# A minibinder for a Pseudomonadota DNA-binding protein

Target, a DNA-binding protein from Pseudomonadota: MNNANPITPIAVSVEESTRYSGHTRSATYEAIAKGELISFKSGKRRLILVKELEAWLNRLAKENAR

Starting binder: MSSRVKRLMKRLIKKLKKEGRLNLSGLSEALDEVMDENDLDSYHVGMAVADLLGASPEEKEAMMDEYFEAMDESEEAWDAAVLKVVKQL

Structure prediction before any mutation:
Amino acid sequence: MNNANPITPIAVSVEESTRYSGHTRSATYEAIAKGELISFKSGKRRLILVKELEAWLNRLAKENAR
Amino acid sequence: MSSRVKRLMKRLIKKLKKEGRLNLSGLSEALDEVMDENDLDSYHVGMAVADLLGASPEEKEAMMDEYFEAMDESEEAWDAAVLKVVKQL
């Protein structure tokens, strides 16, 4: 977490995650389906642990820096 | 996966109509079961229902925004939003 966040979040919805990741809803769901982004269901909602979102982004950054 | 979810929704809706359970409680219960069994969330169902309705890309985006807002309120609100659309099918 490089920028200050007024909430120390545990999890975000997929919709909320798009604000932080810069990816679309559909791209996020594609990554989840491929097993590249770890998520879990809570009732009918799908949540992403912030740690998993960050790990996914770090992997993408490393892979695409070449 | 989109095609698979669409098939699941068509079967679910057809079954509920045949059994006279296409109402809030019947849909909510059936969705809970199908969604848990298949690791589906509200987005998967919403996209499938929009596809079944033949929604344009713009209509799909509006529907997804409405579904997100409804789910942000409650699961019951989302169920009601879905019911409204599936009754048109």

Nothing here was measured: structures and outcomes alike come from computational prediction.

## The binder's central helices and their connecting loop

In the starting binder, the initial baseline, Asp36 forms a salt bridge with target Lys41, Tyr43 rests against target Tyr29, and Met64 grazes target Arg25. Following Asp36→Gly, Tyr43→Phe and Met64→Glu, how does binding compare?

Result: It is predicted to be far worse, with no reliable placement on the target. Glycine gives up a charge pair and tends to destabilise helices, a plausible but unisolated cause.

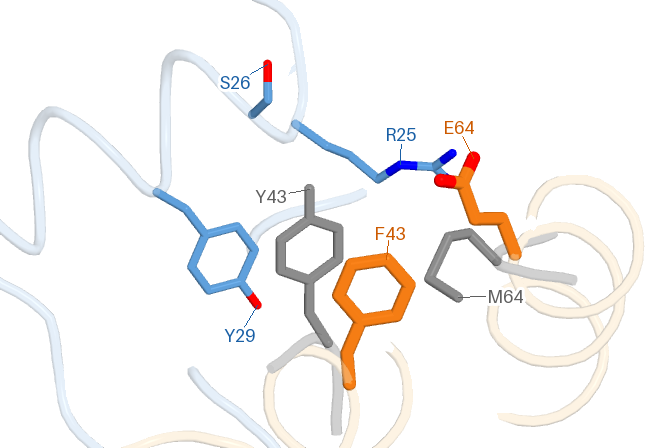
Tyr43→Phe and Met64→Glu on the baseline pose near target Arg25, Ser26 and Tyr29, with old side chains gray, new ones orange and target residues blue. Here and below, any dashes link polar atoms that lie close in one sampled model; the text follows the consensus of the predictions, so the two can differ.

The binder's Leu31 lightly brushes target Lys44, and its Glu61 pairs with target Arg25. What do Leu31→Gln and Glu61→Lys do to recognition?

Result: Predicted recognition suffers. Gln31 and the binder's Ser42 gain contact with target Lys44, but Lys61 finds no steady partner. A positive charge may be unwelcome near the arginine.

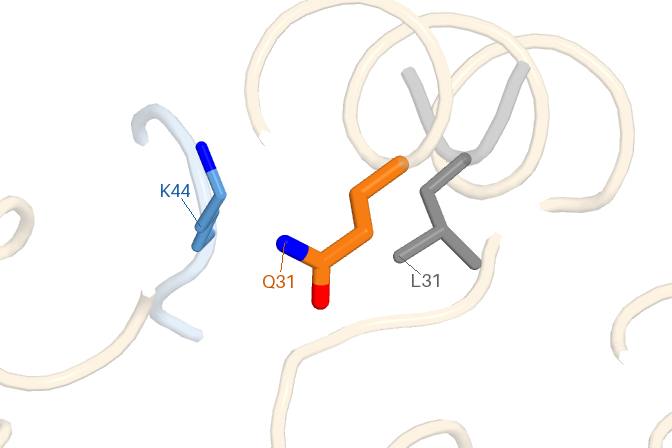
Leu31→Gln beside target Lys44.

Binder Met35 lies against target Lys44 and hydrogen-bonds through the backbone to Lys41. In the binder's loop, Asp41 hydrogen-bonds to target Tyr29, pairs with Arg46 and packs against both. Is a candidate with Met35→Gln and Asp41→Ser an improvement?

Result: No, a large predicted regression, with no dependable docking. Serine is shorter and uncharged, so it probably cannot hold both of the aspartate's partners, though Gln35 may also contribute.

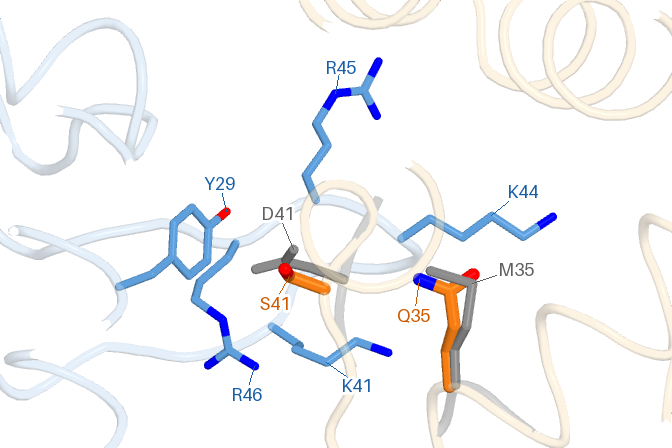
Met35→Gln and Asp41→Ser on the baseline pose, with target Tyr29, Lys41, Lys44, Arg45 and Arg46.

## Around target Glu15, Arg25 and Lys44

On the binder's fourth helix, Glu61 pairs with target Arg25 and Phe68 leans on target Glu15. After Glu61→Trp and Phe68→Leu, how does the candidate compare with the baseline?

Result: It is predicted to bind comparably. Trp61 has no stable contact, and Leu68 only skims target Glu15 and Arg25. Binder Asp65 also loses its bridge to Arg25, and Met71 its packing on target Lys44. These contacts appear dispensable here.

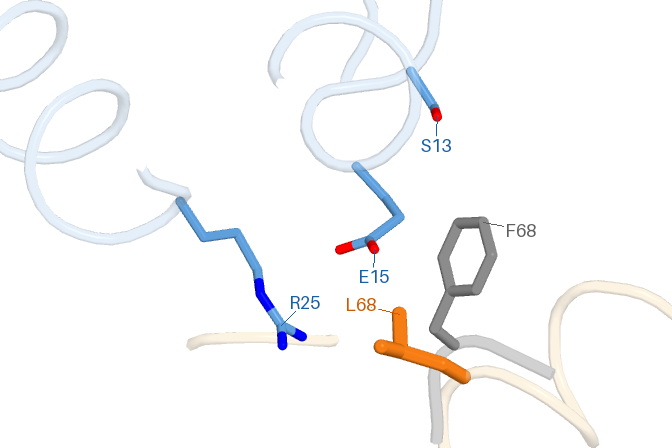
Phe68→Leu near target Ser13, Glu15 and Arg25.

The baseline still has Glu61 facing target Arg25 and Phe68 against target Glu15. How do Glu61→Asn and Phe68→Asp affect recognition?

Result: Predicted recognition improves, and this becomes the baseline. Asp68 forms a salt bridge with Arg25, while the bridges from binder positions 61 and 65 disappear. Position 68 may be the better place from which to reach the arginine, despite the like charge of nearby Glu15, but neither swap is tested alone.

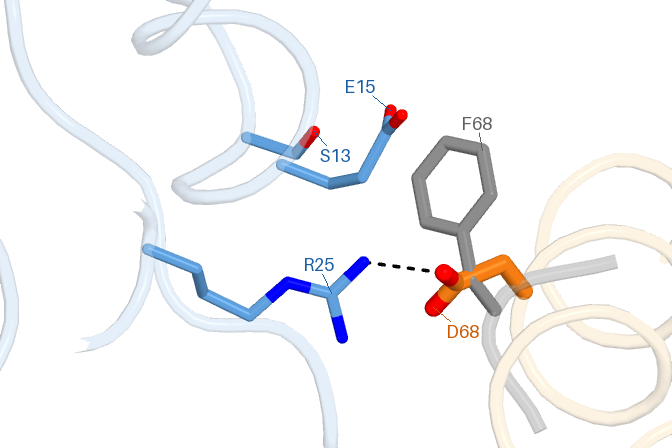
Phe68→Asp near target Ser13, Glu15 and Arg25.

Binder Leu31 just reaches target Lys44, while Glu75, on the fifth helix, packs against that lysine and hydrogen-bonds to its backbone. Does the Leu31→Phe, Glu75→Ala candidate improve binding?

Result: No, predicted binding falls sharply, and the complex has no trustworthy arrangement. Alanine cannot supply the side-chain hydrogen bond, and phenylalanine may crowd the space around the lysine.

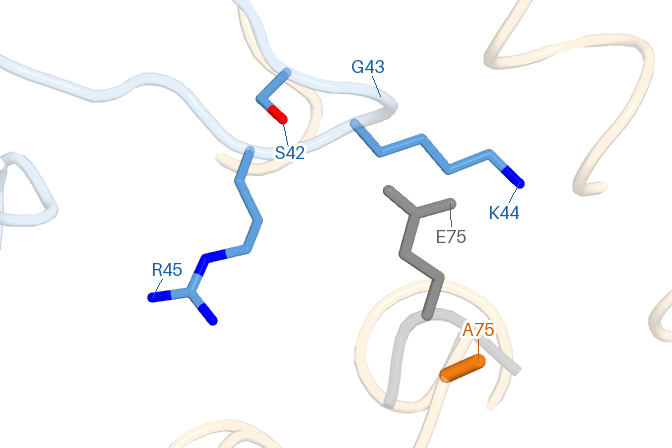
Glu75→Ala on the baseline pose, with target Ser42, Gly43, Lys44 and Arg45.

The binder's Asp32 forms a salt bridge with target Lys44, and Asp68 forms one with target Arg25, close to Glu15. Following Asp32→Gly and Asp68→Glu, how does binding compare?

Result: It is predicted to be worse. Gly32 hardly meets Lys44, and binder Ser28 loses a hydrogen bond to it. The longer Glu68 keeps the arginine but presses against Glu15. Both lost attraction and added repulsion could contribute.

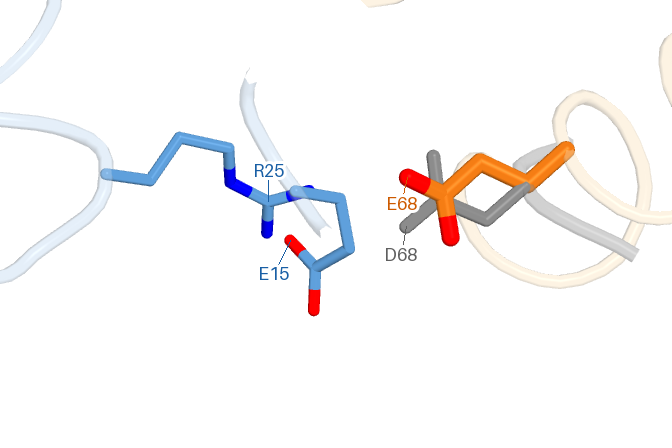
Asp68→Glu with target Glu15 and Arg25.

Binder Ser28 hydrogen-bonds to target Lys44, and Tyr43 now lies against both target Arg25 and Tyr29. What effect do Ser28→Thr and Tyr43→Lys have on recognition?

Result: Predicted recognition suffers badly. Thr28 makes no lasting contact, and binder Met71 slips off Lys44. Lys43 keeps touching Tyr29 and pairs with target Glu15, but brings positive charge near Arg25, whose bridge to binder Asp68 is lost. The new charge pair apparently does not repay these losses.

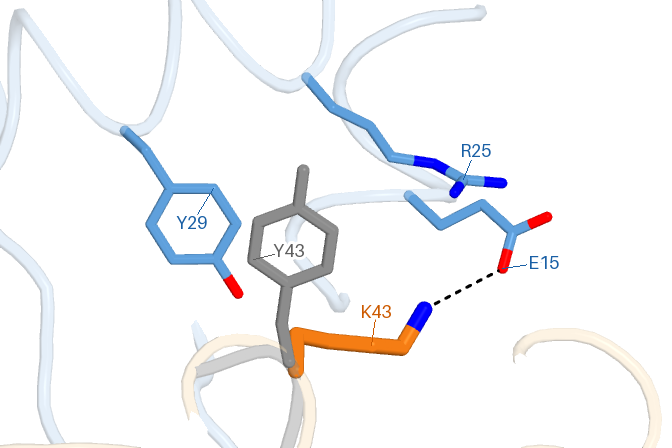
Tyr43→Lys among target Glu15, Arg25 and Tyr29.

## Backbone contacts and the edges of the interface

Binder Leu40 and Ser42 make backbone hydrogen bonds with target Lys41 and Lys44 respectively, and Trp78 packs against Lys44. Do Leu40→Met, Ser42→Asn and Trp78→Phe improve binding?

Result: Yes, a predicted improvement, and all three swaps enter the baseline. Each position keeps its contact, as backbone bonds often can when side chains change. Binder Leu31 and Asp79 now pack against Lys44, while Ser28 loses its hydrogen bonds to it. The smaller ring at 78 might let neighbours close around the lysine, though credit cannot be divided.

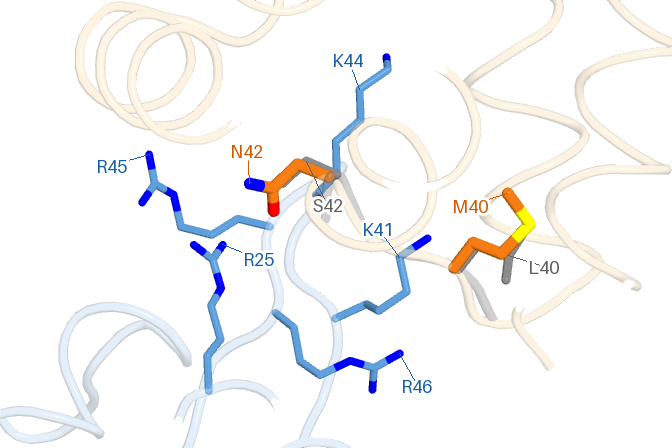
Leu40→Met and Ser42→Asn, with target Arg25, Lys41, Lys44, Arg45 and Arg46.

Binder Met64 has no steady target contact at this stage, and Asp72 only grazes target Arg45. With Met64→Ile and Asp72→Asn, how does the candidate compare?

Result: It is predicted to bind about equally, so neither swap is kept. Ile64 packs against target Arg25, binder Asp65 regains its bridge there, and Ser28 recovers a backbone bond to target Lys44. Asn72 makes no stable contact. Added contacts evidently need not mean a better design.

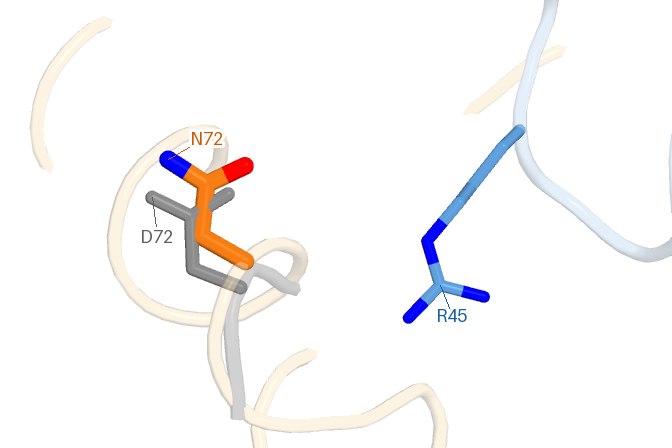
Asp72→Asn near target Arg45.

Neither Met64 nor Glu76 of the binder touches the target consistently. How is recognition affected by Met64→Ile together with Glu76→Asp?

Result: Predicted recognition improves, making this the baseline. Ile64 only brushes target Arg25 and Asp76 has no steady partner, so the contacts do not explain the gain. Since Ile64 also appears in the previous candidate, the accompanying swaps may make the difference.

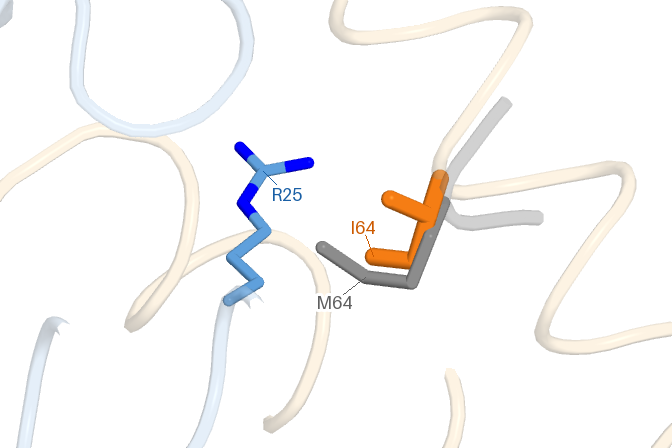
Met64→Ile near target Arg25.

## The target's Lys41 to Arg46 segment

Binder Met71 packs against target Lys44 and Arg45, with a backbone hydrogen bond to the latter. Binder Asp79 lies against Lys44 and pairs with its charge. Is Met71→Phe with Asp79→Gly an improvement?

Result: No, a large predicted regression. Phe71 keeps the packing without the hydrogen bond, and Gly79 loses touch. Lys44 also loses packing from binder Leu31 and Met35 and its backbone bond to Asn42. New salt bridges from binder Asp65 to target Arg25 and Asp72 to Arg45 seem unable to offset this loosening around the lysine.

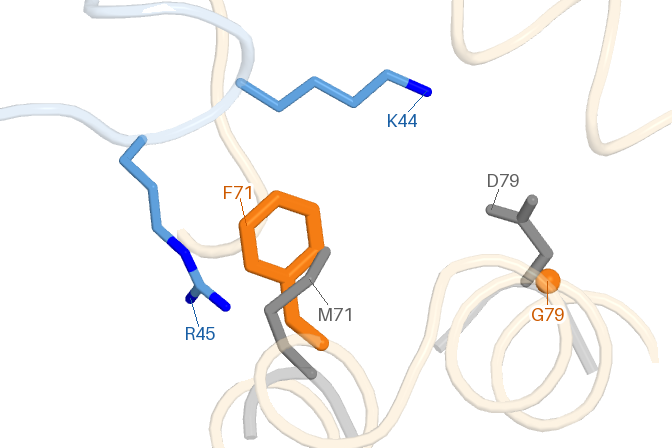
Met71→Phe and Asp79→Gly near target Lys44 and Arg45, with the old binder laid onto the new pose.

Binder Ser28 now barely reaches target Lys44, Phe78 packs against it, and Met71 contacts both it and Arg45. Following Ser28→Trp, Met71→Gln and Phe78→Glu, how does binding compare?

Result: It is predicted to be far worse, without a credible bound position. A lysine has a long hydrocarbon stem, and polar residues at 71 and 78 probably cover it poorly. The bulk of Trp28 may also interfere.

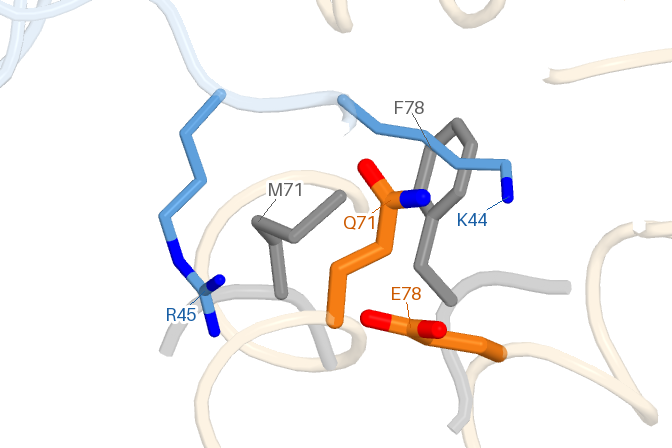
Met71→Gln and Phe78→Glu on the baseline pose, with target Lys44 and Arg45.

The binder's Asp32 pairs with target Lys44, while Met35 packs against that lysine and makes a backbone bond to target Lys41. What do Asp32→Ser and Met35→Phe mean for recognition?

Result: Predicted recognition suffers greatly. Phe35 retains both contacts, but Ser32 scarcely touches Lys44. Despite some gains elsewhere, binder Leu31 leaves Lys44, Asp36 loses its bridge to Lys41, and Asp39 loses its backbone bond to target Arg46. As with Gly32, the missing charge is a likely factor, and the rigid ring may displace neighbours.

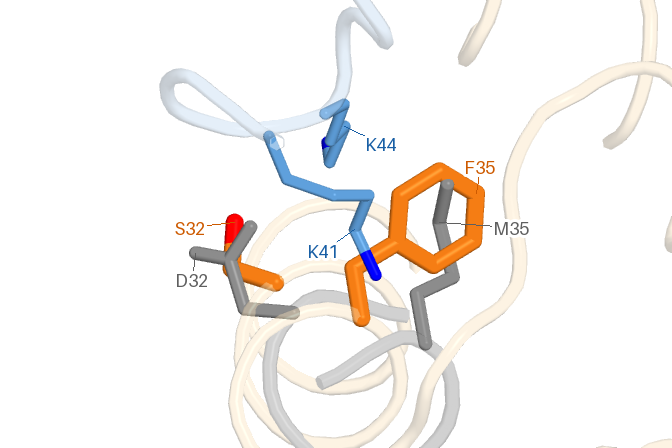
Asp32→Ser and Met35→Phe with target Lys41 and Lys44.

Binder Leu31 packs against target Lys44, and Asp41 links target Tyr29 and Arg46. Does a candidate with Leu31→Asn and Asp41→Lys bind better?

Result: No, it is predicted to bind far worse, and its placement is uncertain. Lys41 on the binder would face the like charge of target Arg46, while Asn31 offers less nonpolar surface.

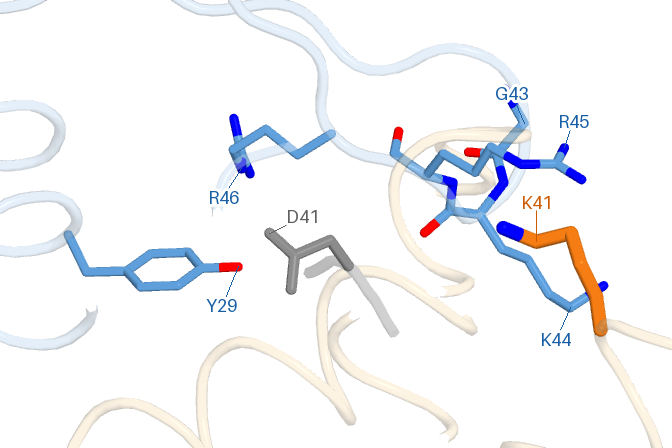
Asp41→Lys on the baseline pose, with target Tyr29, Gly43, Lys44, Arg45 and Arg46.

Binder Asp41 holds target Tyr29 and Arg46, and Ser74 skims target Arg45. Binder Glu75 now forms salt bridges with Lys44 and Arg45 while still bonding to the lysine's backbone. After Asp41→Glu, Ser74→Ile and Glu75→Lys, how does the candidate compare?

Result: Predicted binding is much worse, with no convincing docking. Reversing the charge beside two basic residues is a likely cause, so this says little about whether glutamate alone would serve at 41.

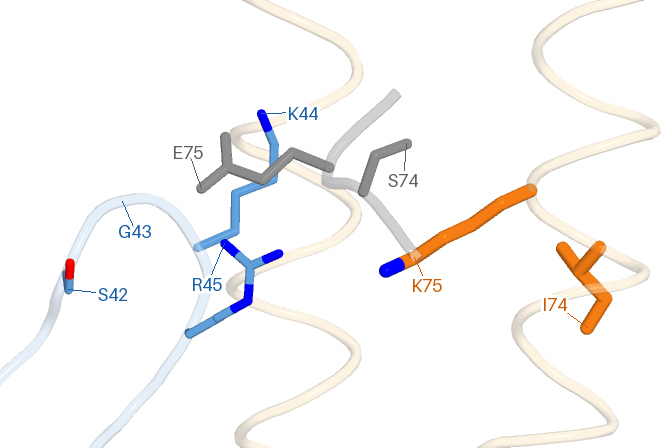
Ser74→Ile and Glu75→Lys on the baseline pose, with target Ser42, Gly43, Lys44 and Arg45.

Binder Ser28 and Ser74 lightly touch target Lys44 and Arg45 respectively, and Asp41 engages target Tyr29 and Arg46. How do Ser28→Leu, Asp41→Gly and Ser74→Asn affect recognition?

Result: Predicted recognition drops steeply, and no reliable complex emerges. Glycine removes the side chain joining Tyr29 and Arg46. Every candidate replacing Asp41 fares this way, suggesting that its charge and length both matter, although each carries other swaps.

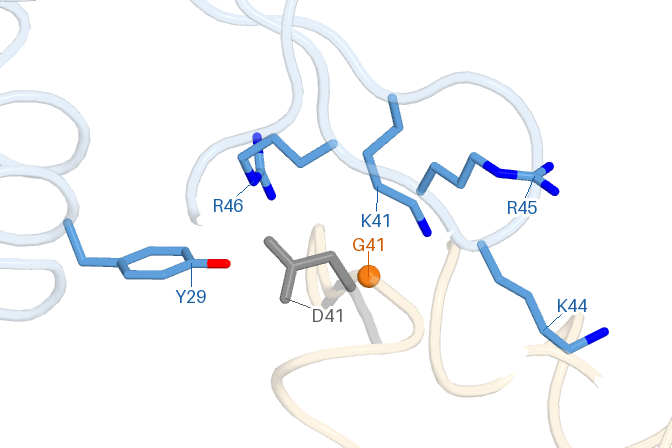
Asp41→Gly on the baseline pose, with target Tyr29, Lys41, Lys44, Arg45 and Arg46.

## What this target wants from a binder

The best design carries Leu40→Met, Ser42→Asn, Glu61→Asn, Met64→Ile, Phe68→Asp, Glu76→Asp and Trp78→Phe. It has a confidently modelled interface and is predicted to bind far better than the start.

Final binder: MSSRVKRLMKRLIKKLKKEGRLNLSGLSEALDEVMDENDMDNYHVGMAVADLLGASPEEKNAMIDEYDEAMDESEDAFDAAVLKVVKQL

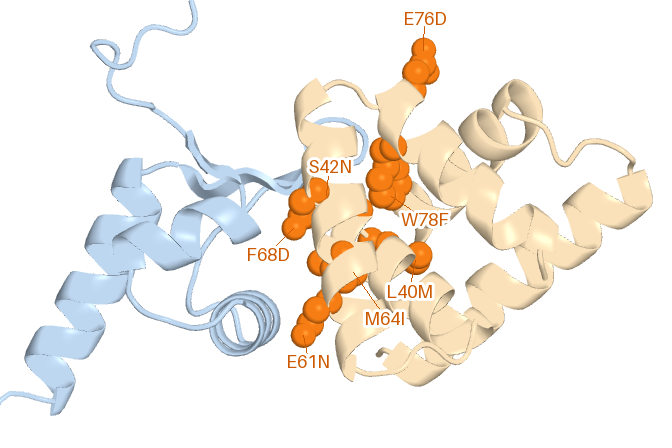
The final complex, with the target pale blue, the binder pale orange and side chains changed from the start as orange spheres.

The predictions favor enclosing target Lys44, with nonpolar binder residues Leu31, Met35, Met71 and Phe78 against it and acidic Asp32, Glu75 and Asp79 meeting its charge. Glu75 also reaches target Arg45. Backbone hydrogen bonds involving binder positions 35, 39, 40, 42 and 71 secure the surrounding target segment, and survive the swaps at 40 and 42.

They also favor acids at binder positions 36, for target Lys41, and 39 and 41, for target Arg46. Binder Asp41, Tyr43 and His44 cover target Tyr29, and a short acid at 68 suits target Arg25, with no acid needed at 61.

Because swaps always come in groups, the cautions are inferences. The predictions argue against adding lysine facing this largely basic surface, replacing Asp41, removing the acids around target Lys44, or making the nonpolar residues that enclose it polar or bulkier.